# Editing a nanobody against an aldo-keto reductase

The target, an aldo-keto reductase sequence from Bacilli: MTLYDKFYLNDGTTLPHVGLGTVHIQGGKGIHQVHSALDVGYRVLDTATGYNNEGMVGEAVRSSSIPREQLYVSDKLPGLAHQYDKAIDLIQETLYRTGLDYFDKYLIHWPNPKEGLYVEAWQALVDAQKYGLIKTIGVSNVFT

The starting nanobody, numbered sequentially along the chain: EVQLVESGGGLVQAGGSLRLSCVASGISIELLILAWYRQPPGNERDWVATILLEETDYADSVKGRFTVSRDNAKNTLYLQMNSLEPEDTATYYCWDYNNKIWGQGTLVTVSS

The two are predicted to dock like this:
């Protein structure tokens, strides 16, 4: 969270739509940091399994006074899963770790589309969206 | 039933341009992994380009000359082919990776 976000409320200016990347936010102190960001107008929370903070992000969401439907929570498929069943299990594990019923956005890293290596993993995301576990699915060709 | 129908092929002089279309029916293309392949006379099908959402990739032989795109409202995949060469002569097919469906193909002939 930057100093600029605090001054938005104090300056009396219109709030922009902003997203909070959580890569450096963890643990019990992390919950307070997320709640402080929500207080100043953040509504988008971005996490990943590699951030080691999905449990904290989920707890901050569940303990927030802001209704879940007004929050936008995104996660990412962990690792390089090619097989459909493994990708489904990994998506379910991210739901277990966050304690959420669904994600608003879920990404897969796709370094080489021509090889077709991630077709089954992509289909798992498509099906997870049909099942209501993910609202919006996406792809990135860059590691984050 | 899911079908892919290509169109826009024809005869064109070297250096010319064509735009191919692949209209899908029975399924929305928005979340599909879609590709263009081409089959030169007497040869196997070669990969040309792939698109997923906004991400694209191309065979080295067509980079900078061909552009794959999609229009979700028209449920149509496109291939814009510029600076055509006689070596681009082939039947062009669209391919749906998710459902494993080919279109029927459209012939492109590039004359020297």

Every structure here is computed, and every verdict on binding comes from prediction rather than measurement.

## Leu52→Tyr and Tyr97→Phe

Problem: What happens with Leu52→Tyr in the nanobody's CDR2 loop and Tyr97→Phe in CDR3?

Solution: The variant ranks worse than the start. Leu52 originally nestles against target Trp110, Trp122 and Val139, while Tyr97 touches target Val119. The variant has no reliable placement, so neither the added bulk nor the missing hydroxyl can be singled out.

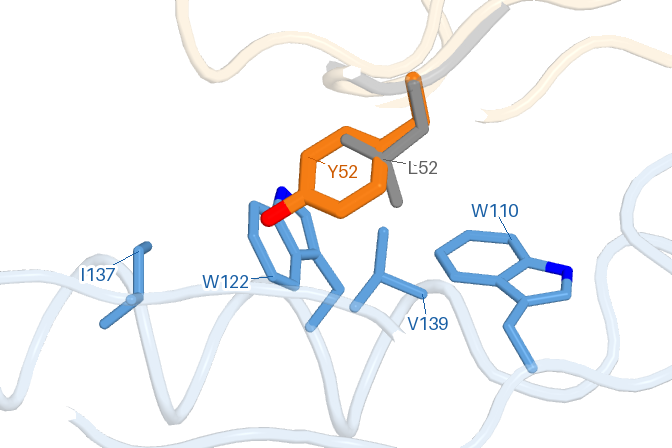
Leu52→Tyr overlaid on the earlier pose near target Trp110, Trp122 and Val139, with the old side chain gray, the new one orange and the target blue. Each close-up shows one of several predicted models, with close polar atoms joined by dashes; the description keeps to bonds found in a majority of the models.

## Leu52→Ile and Leu53→Phe

Problem: How do the neighboring CDR2 edits Leu52→Ile and Leu53→Phe fare?

Solution: Predicted affinity decreases. Both leucines lean on target Trp122, and the variant's position is uncertain. Both replacements are hydrophobic, which suggests that shape matters too.

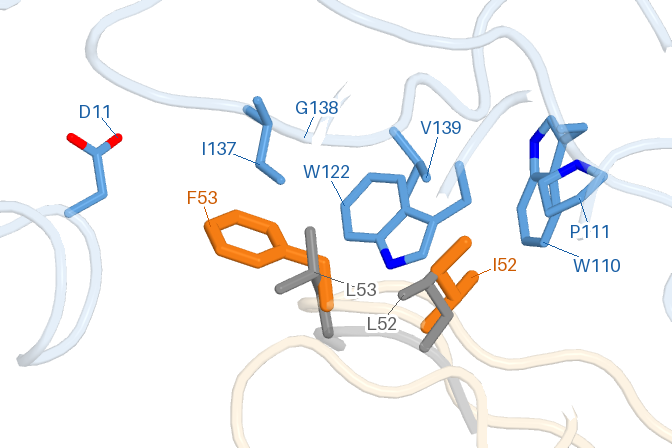
Leu52→Ile and Leu53→Phe near target Trp110, Trp122 and Val139.

## Leu52→Phe

Problem: What does Leu52→Phe do alone?

Solution: It is predicted to impair binding. No convincing pose emerges, but a rigid ring plausibly fits less well than leucine among target Trp110, Trp122 and Val139.

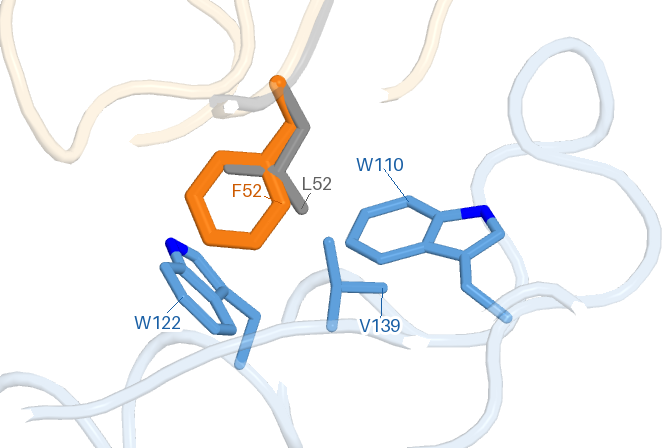
Leu52→Phe overlaid on the earlier pose beside target Trp110, Trp122 and Val139.

## Glu55→Tyr and Tyr97→Lys

Problem: What follows from Glu55→Tyr in CDR2 with Tyr97→Lys in CDR3?

Solution: This variant is predicted to bind better and becomes the current lead. Glu55 touched target Val139 and hydrogen-bonded to Asn141; Tyr55 instead meets target Tyr8, while Lys97 only grazes target Val119. Binder Leu53 gains target Leu9, and binder Thr50 and Asp57 leave target Pro113. The new nonpolar contacts may help, though neither edit is isolated.

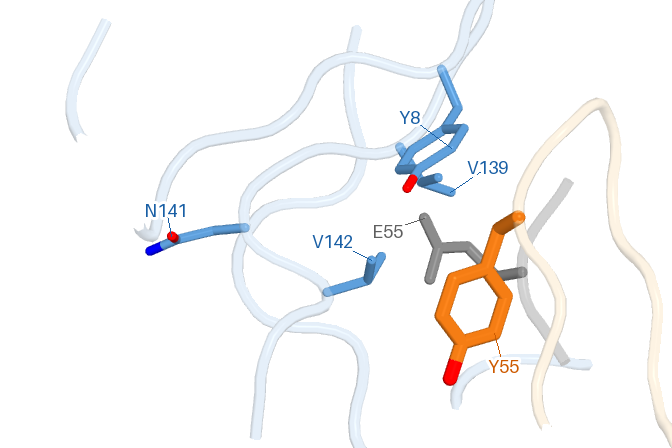
Glu55→Tyr with target Tyr8, Val139 and Asn141.

## Glu54→Ala and Tyr55→Glu

Problem: How does CDR2 respond to Glu54→Ala with Tyr55→Glu?

Solution: The pair is predicted to be neutral, and the current lead stays. Both positions still touch target Tyr8. Glu55 adds target Val142 and Phe143, plus hydrogen bonds to the backbone of Asn141 and Val142. Binder Thr50, Leu52 and Asp57 also reach Phe143, while Leu53 loses target Leu9. More contacts need not mean a better rank.

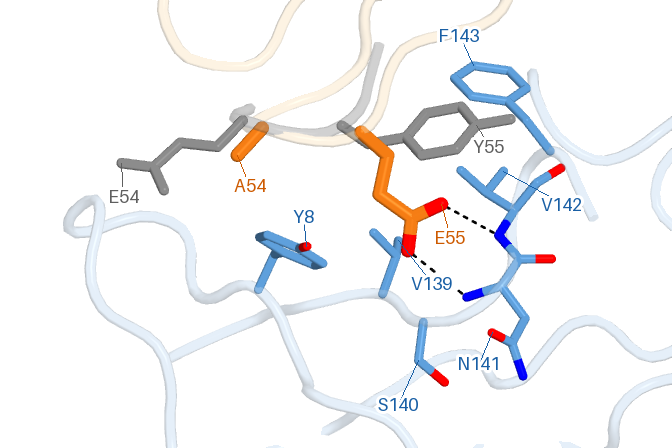
Glu54→Ala and Tyr55→Glu near target Tyr8, Asn141, Val142 and Phe143.

## Leu52→Ala

Problem: What is the effect of Leu52→Ala?

Solution: Predicted affinity decreases sharply. In the current lead, Leu52 rests on target Trp122 and Val139. The variant cannot be placed with confidence, but alanine is probably too short to cover them. Both a larger and a smaller side chain have now lost to leucine.

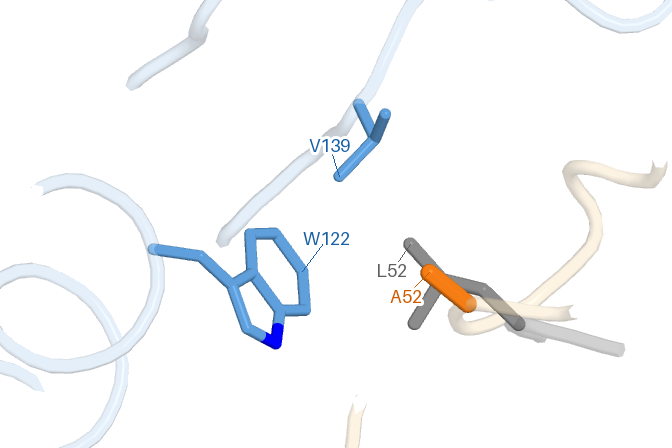
Leu52→Ala beside target Trp122 and Val139.

## Ile33→Leu and Asn98→Gln

Problem: What about Ile33→Leu in CDR1 with Asn98→Gln in CDR3?

Solution: The pair is predicted to improve binding, and both edits enter the current lead. Position 33 moves from target Val119 and Trp122 to Trp110. Gln98, one carbon longer than asparagine, keeps the hydrogen bond to target Gln123 and also reaches Val119. The two may cover this surface better together, but their shares are unknown.

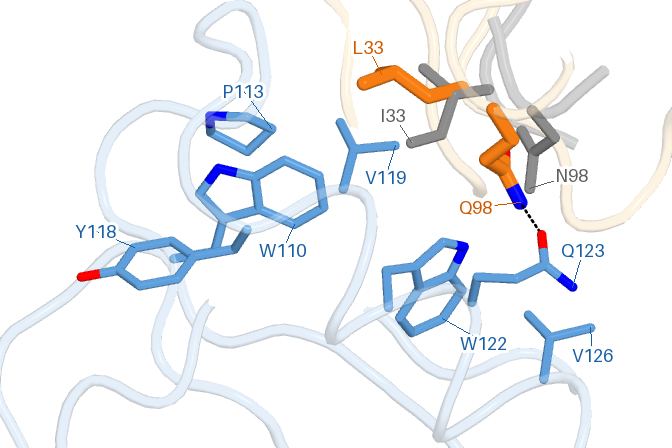
Ile33→Leu and Asn98→Gln among target Trp110, Val119, Trp122 and Gln123.

## Lys97→Tyr

Problem: What happens when Lys97→Tyr restores the original CDR3 residue?

Solution: Predicted affinity increases, making this the current lead. Lys97 touched only target Val119. Tyr97 lies against target Lys114, Gly116 and Val119 and hydrogen-bonds to the Lys114 backbone, so a broad ring with a polar tip seems to suit this loop. Binder Leu33 gains target Pro113, and Gln98 trades its hydrogen bond with target Gln123 for packing.

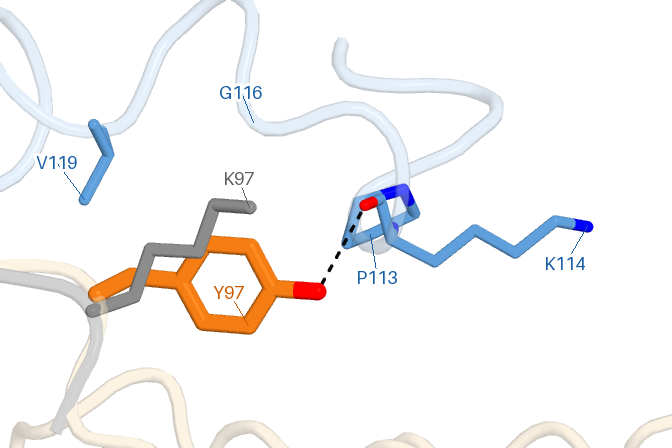
Lys97→Tyr with target Lys114, Gly116 and Val119.

## Tyr55→Arg and Tyr97→Asp

Problem: How do two charged replacements, Tyr55→Arg and Tyr97→Asp, compare?

Solution: The variant ranks far worse. In the current lead, Tyr55 now sits on target Pro113 and Val142, and Tyr97 on the Lys114 loop. Losing both rings probably removes useful packing, although the variant's pose is too uncertain to show it.

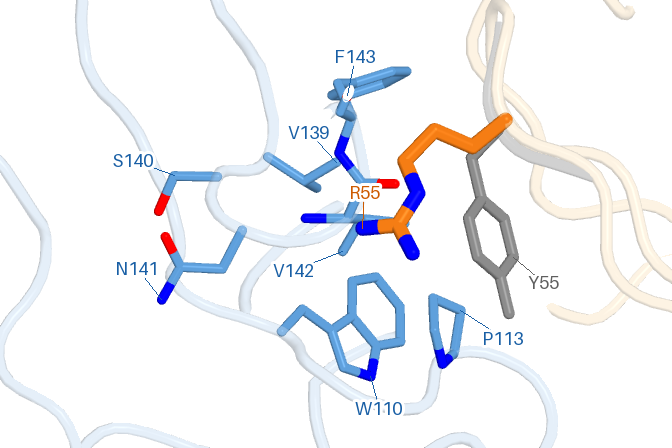
Tyr55→Arg overlaid on the earlier pose near target Pro113 and Val142.

## Leu33→Arg and Leu53→Met

Problem: What comes of Leu33→Arg in CDR1 with Leu53→Met in CDR2?

Solution: The pair is predicted to be strongly deleterious. Leu33 contacts target Trp110 and Pro113, and Leu53 contacts Trp122. No dependable pose results. Burying arginine's charge could be costly, but methionine may contribute as well.

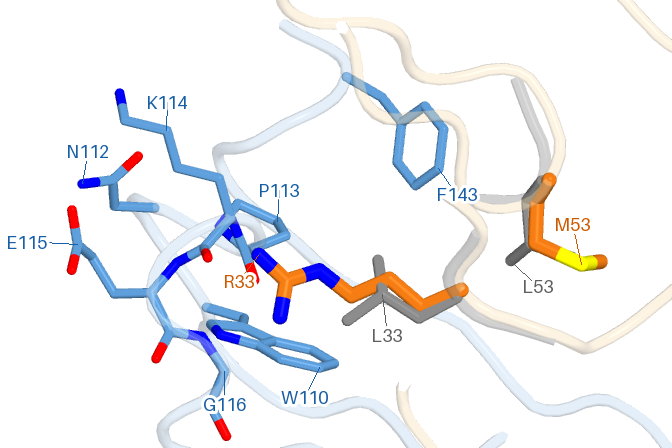
Leu33→Arg and Leu53→Met overlaid on the earlier pose near target Trp110 and Pro113.

## Leu31→Arg and Leu52→Ile

Problem: Where does Leu31→Arg in CDR1, combined with Leu52→Ile, rank?

Solution: It ranks far below the current lead, without a trustworthy pose. Leu31 touches target Val126 and Ile137, and its backbone hydrogen-bonds to Trp122. Arginine seems ill suited to those nonpolar neighbors, while isoleucine's earlier branch may disturb the fit at 52.

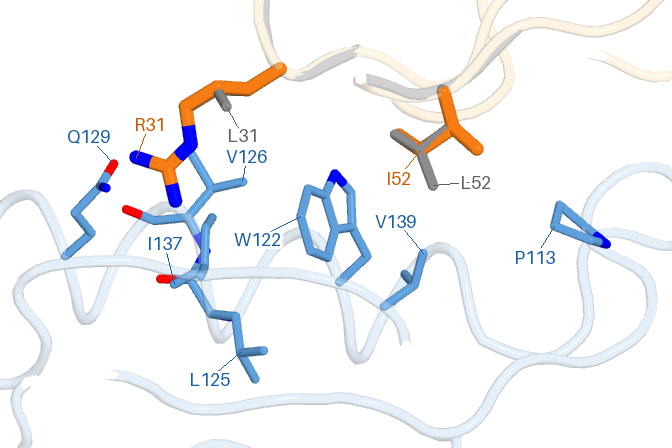
Leu31→Arg and Leu52→Ile overlaid on the earlier pose near target Trp122, Val126 and Ile137.

## Leu53→Trp and Glu54→Lys

Problem: How do Leu53→Trp and Glu54→Lys affect CDR2?

Solution: The variant is predicted to bind much worse, and its placement is unresolved. Leu53 lies against target Trp122, where a bulky indole might not fit. Glu54 has no consistent partner on the target, so contacts say little about the charge reversal.

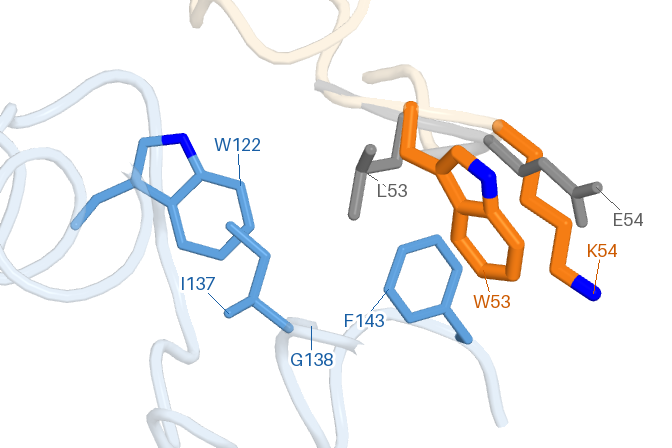
Leu53→Trp and Glu54→Lys overlaid on the earlier pose near target Trp122 and Phe143.

## Leu31→Ser and Leu52→Ile

Problem: What happens when Leu31→Ser accompanies Leu52→Ile?

Solution: Predicted affinity falls steeply, with no clear pose. Serine could keep a backbone hydrogen bond but offers little surface to target Val126 and Ile137. Ile52 has appeared only in lower-ranking variants, so the loss cannot be pinned on serine.

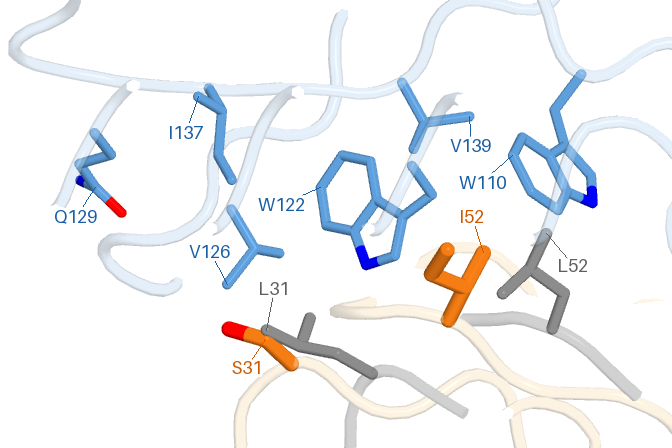
Leu31→Ser and Leu52→Ile near target Trp122, Val126, Ile137 and Val139.

## Tyr55→Lys

Problem: What does Tyr55→Lys change by itself?

Solution: It is predicted to impair binding. Tyr55 covers target Pro113 and Val142, whereas Lys55 lies against target Tyr8 and Val139. A flexible, positive chain may be a poorer partner here than the ring. Polarity alone is an unlikely explanation, since glutamate held its own earlier alongside Ala54.

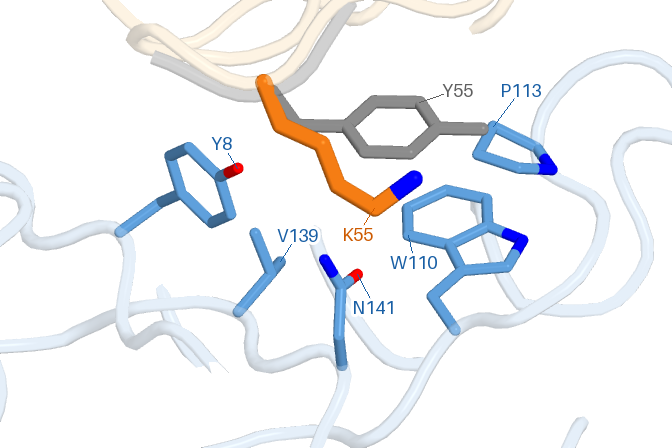
Tyr55→Lys near target Tyr8, Pro113 and Val139, with the old binder overlaid on the new pose.

## Leu52→Pro and Tyr55→Asp

Problem: How does the nanobody take Leu52→Pro with Tyr55→Asp?

Solution: It ranks far worse and has no settled pose. Proline may distort CDR2 and give up leucine's contacts with target Trp110, Trp122 and Val139. Short aspartate may also fail to reach target Pro113 and Val142.

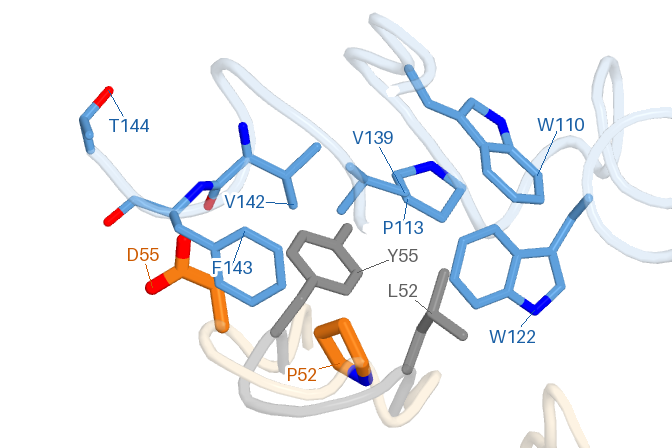
Leu52→Pro and Tyr55→Asp overlaid on the earlier pose near target Trp110, Trp122 and Val142.

## Leu31→Ile and Tyr97→Asp

Problem: What results from Leu31→Ile in CDR1 and Tyr97→Asp in CDR3?

Solution: Binding is predicted to be much weaker, and the pose is doubtful. Isoleucine keeps the nonpolar character facing target Val126 and Ile137. Aspartate is the more drastic change, removing the ring that spans target Lys114, Gly116 and Val119, but neither edit is tested alone.

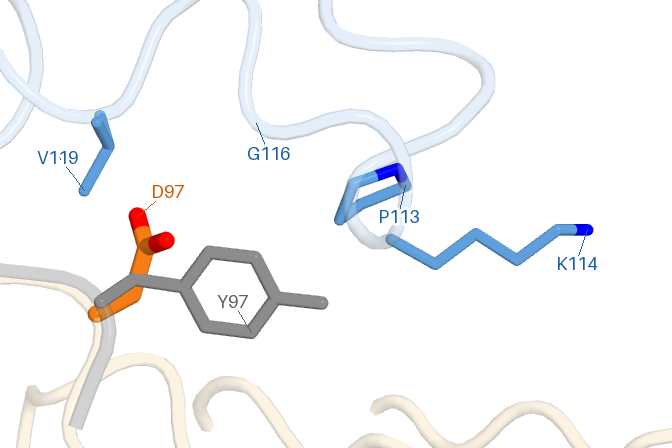
Tyr97→Asp overlaid on the earlier pose beside target Lys114, Gly116 and Val119.

## Asp57→Tyr and Tyr97→Leu

Problem: How does Asp57→Tyr in CDR2 combine with Tyr97→Leu?

Solution: The combination is predicted to impair binding greatly. Tyr57 presses on target Asn112 and Lys114, which Asp57 only brushed. Leu97, however, keeps just target Val119 and loses the hydrogen bond to the Lys114 backbone.

Binder Leu33 and Thr50 also lose target Pro113 and Lys114, respectively. Binder Tyr55 gains target Asn141, and Gln98 returns from packing to hydrogen bonding with target Gln123. The losses along the Lys114 loop plausibly outweigh the gains.

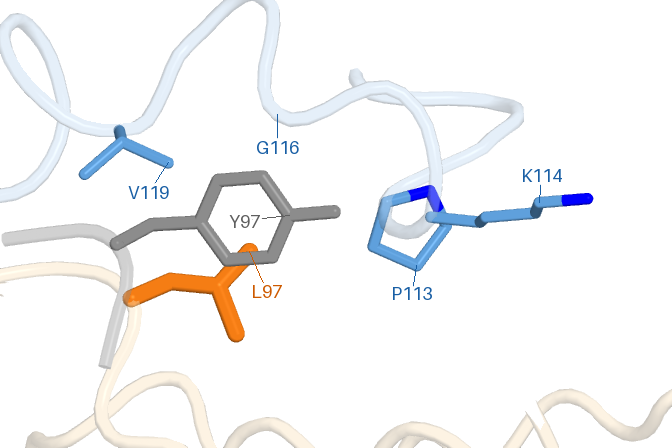
Tyr97→Leu beside target Lys114, Gly116 and Val119.

## What this target wants

The best design overall: EVQLVESGGGLVQAGGSLRLSCVASGISIELLLLAWYRQPPGNERDWVATILLEYTDYADSVKGRFTVSRDNAKNTLYLQMNSLEPEDTATYYCWDYQNKIWGQGTLVTVSS

It carries Ile33→Leu, Glu55→Tyr and Asn98→Gln, with Tyr97 restored. It ranks far better than the start, and its predicted interface is moderately confident.

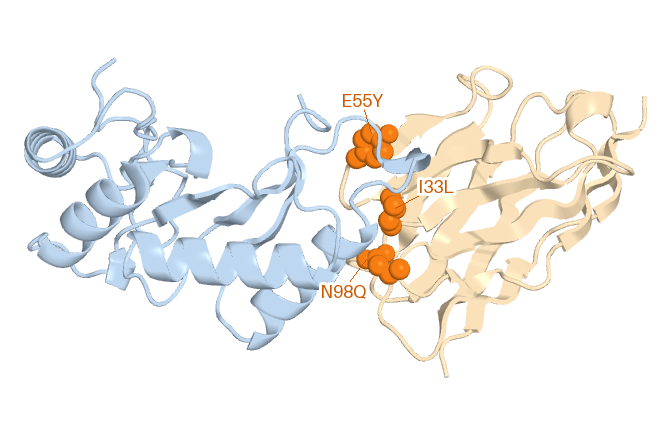
The final complex, with the target pale blue, the binder pale orange and side chains that differ from the start as orange spheres.

The predictions favor binder leucines at 31, 33, 52 and 53 over the hydrophobic surface formed by target Trp110, Pro113, Trp122, Val126, Ile137 and Val139. The evidence is firmest for Leu52, where phenylalanine and alanine each rank worse on their own. The other three are changed only in pairs.

Around that core, they favor binder Tyr97 for its packing and backbone hydrogen bond at the target's Lys114 loop, a residue that framework Trp47 and CDR2 Thr50 also touch. Binder Tyr55 is preferred to lysine near target Pro113 and Val142, though glutamate with Ala54 ties it in an earlier lead. Binder Gln98 supplies a long, neutral side chain beside target Val119 and Gln123.

The predictions argue against resizing Leu52, placing lysine at 55 or 97, and, less certainly, putting charges or large rings in place of the other core leucines.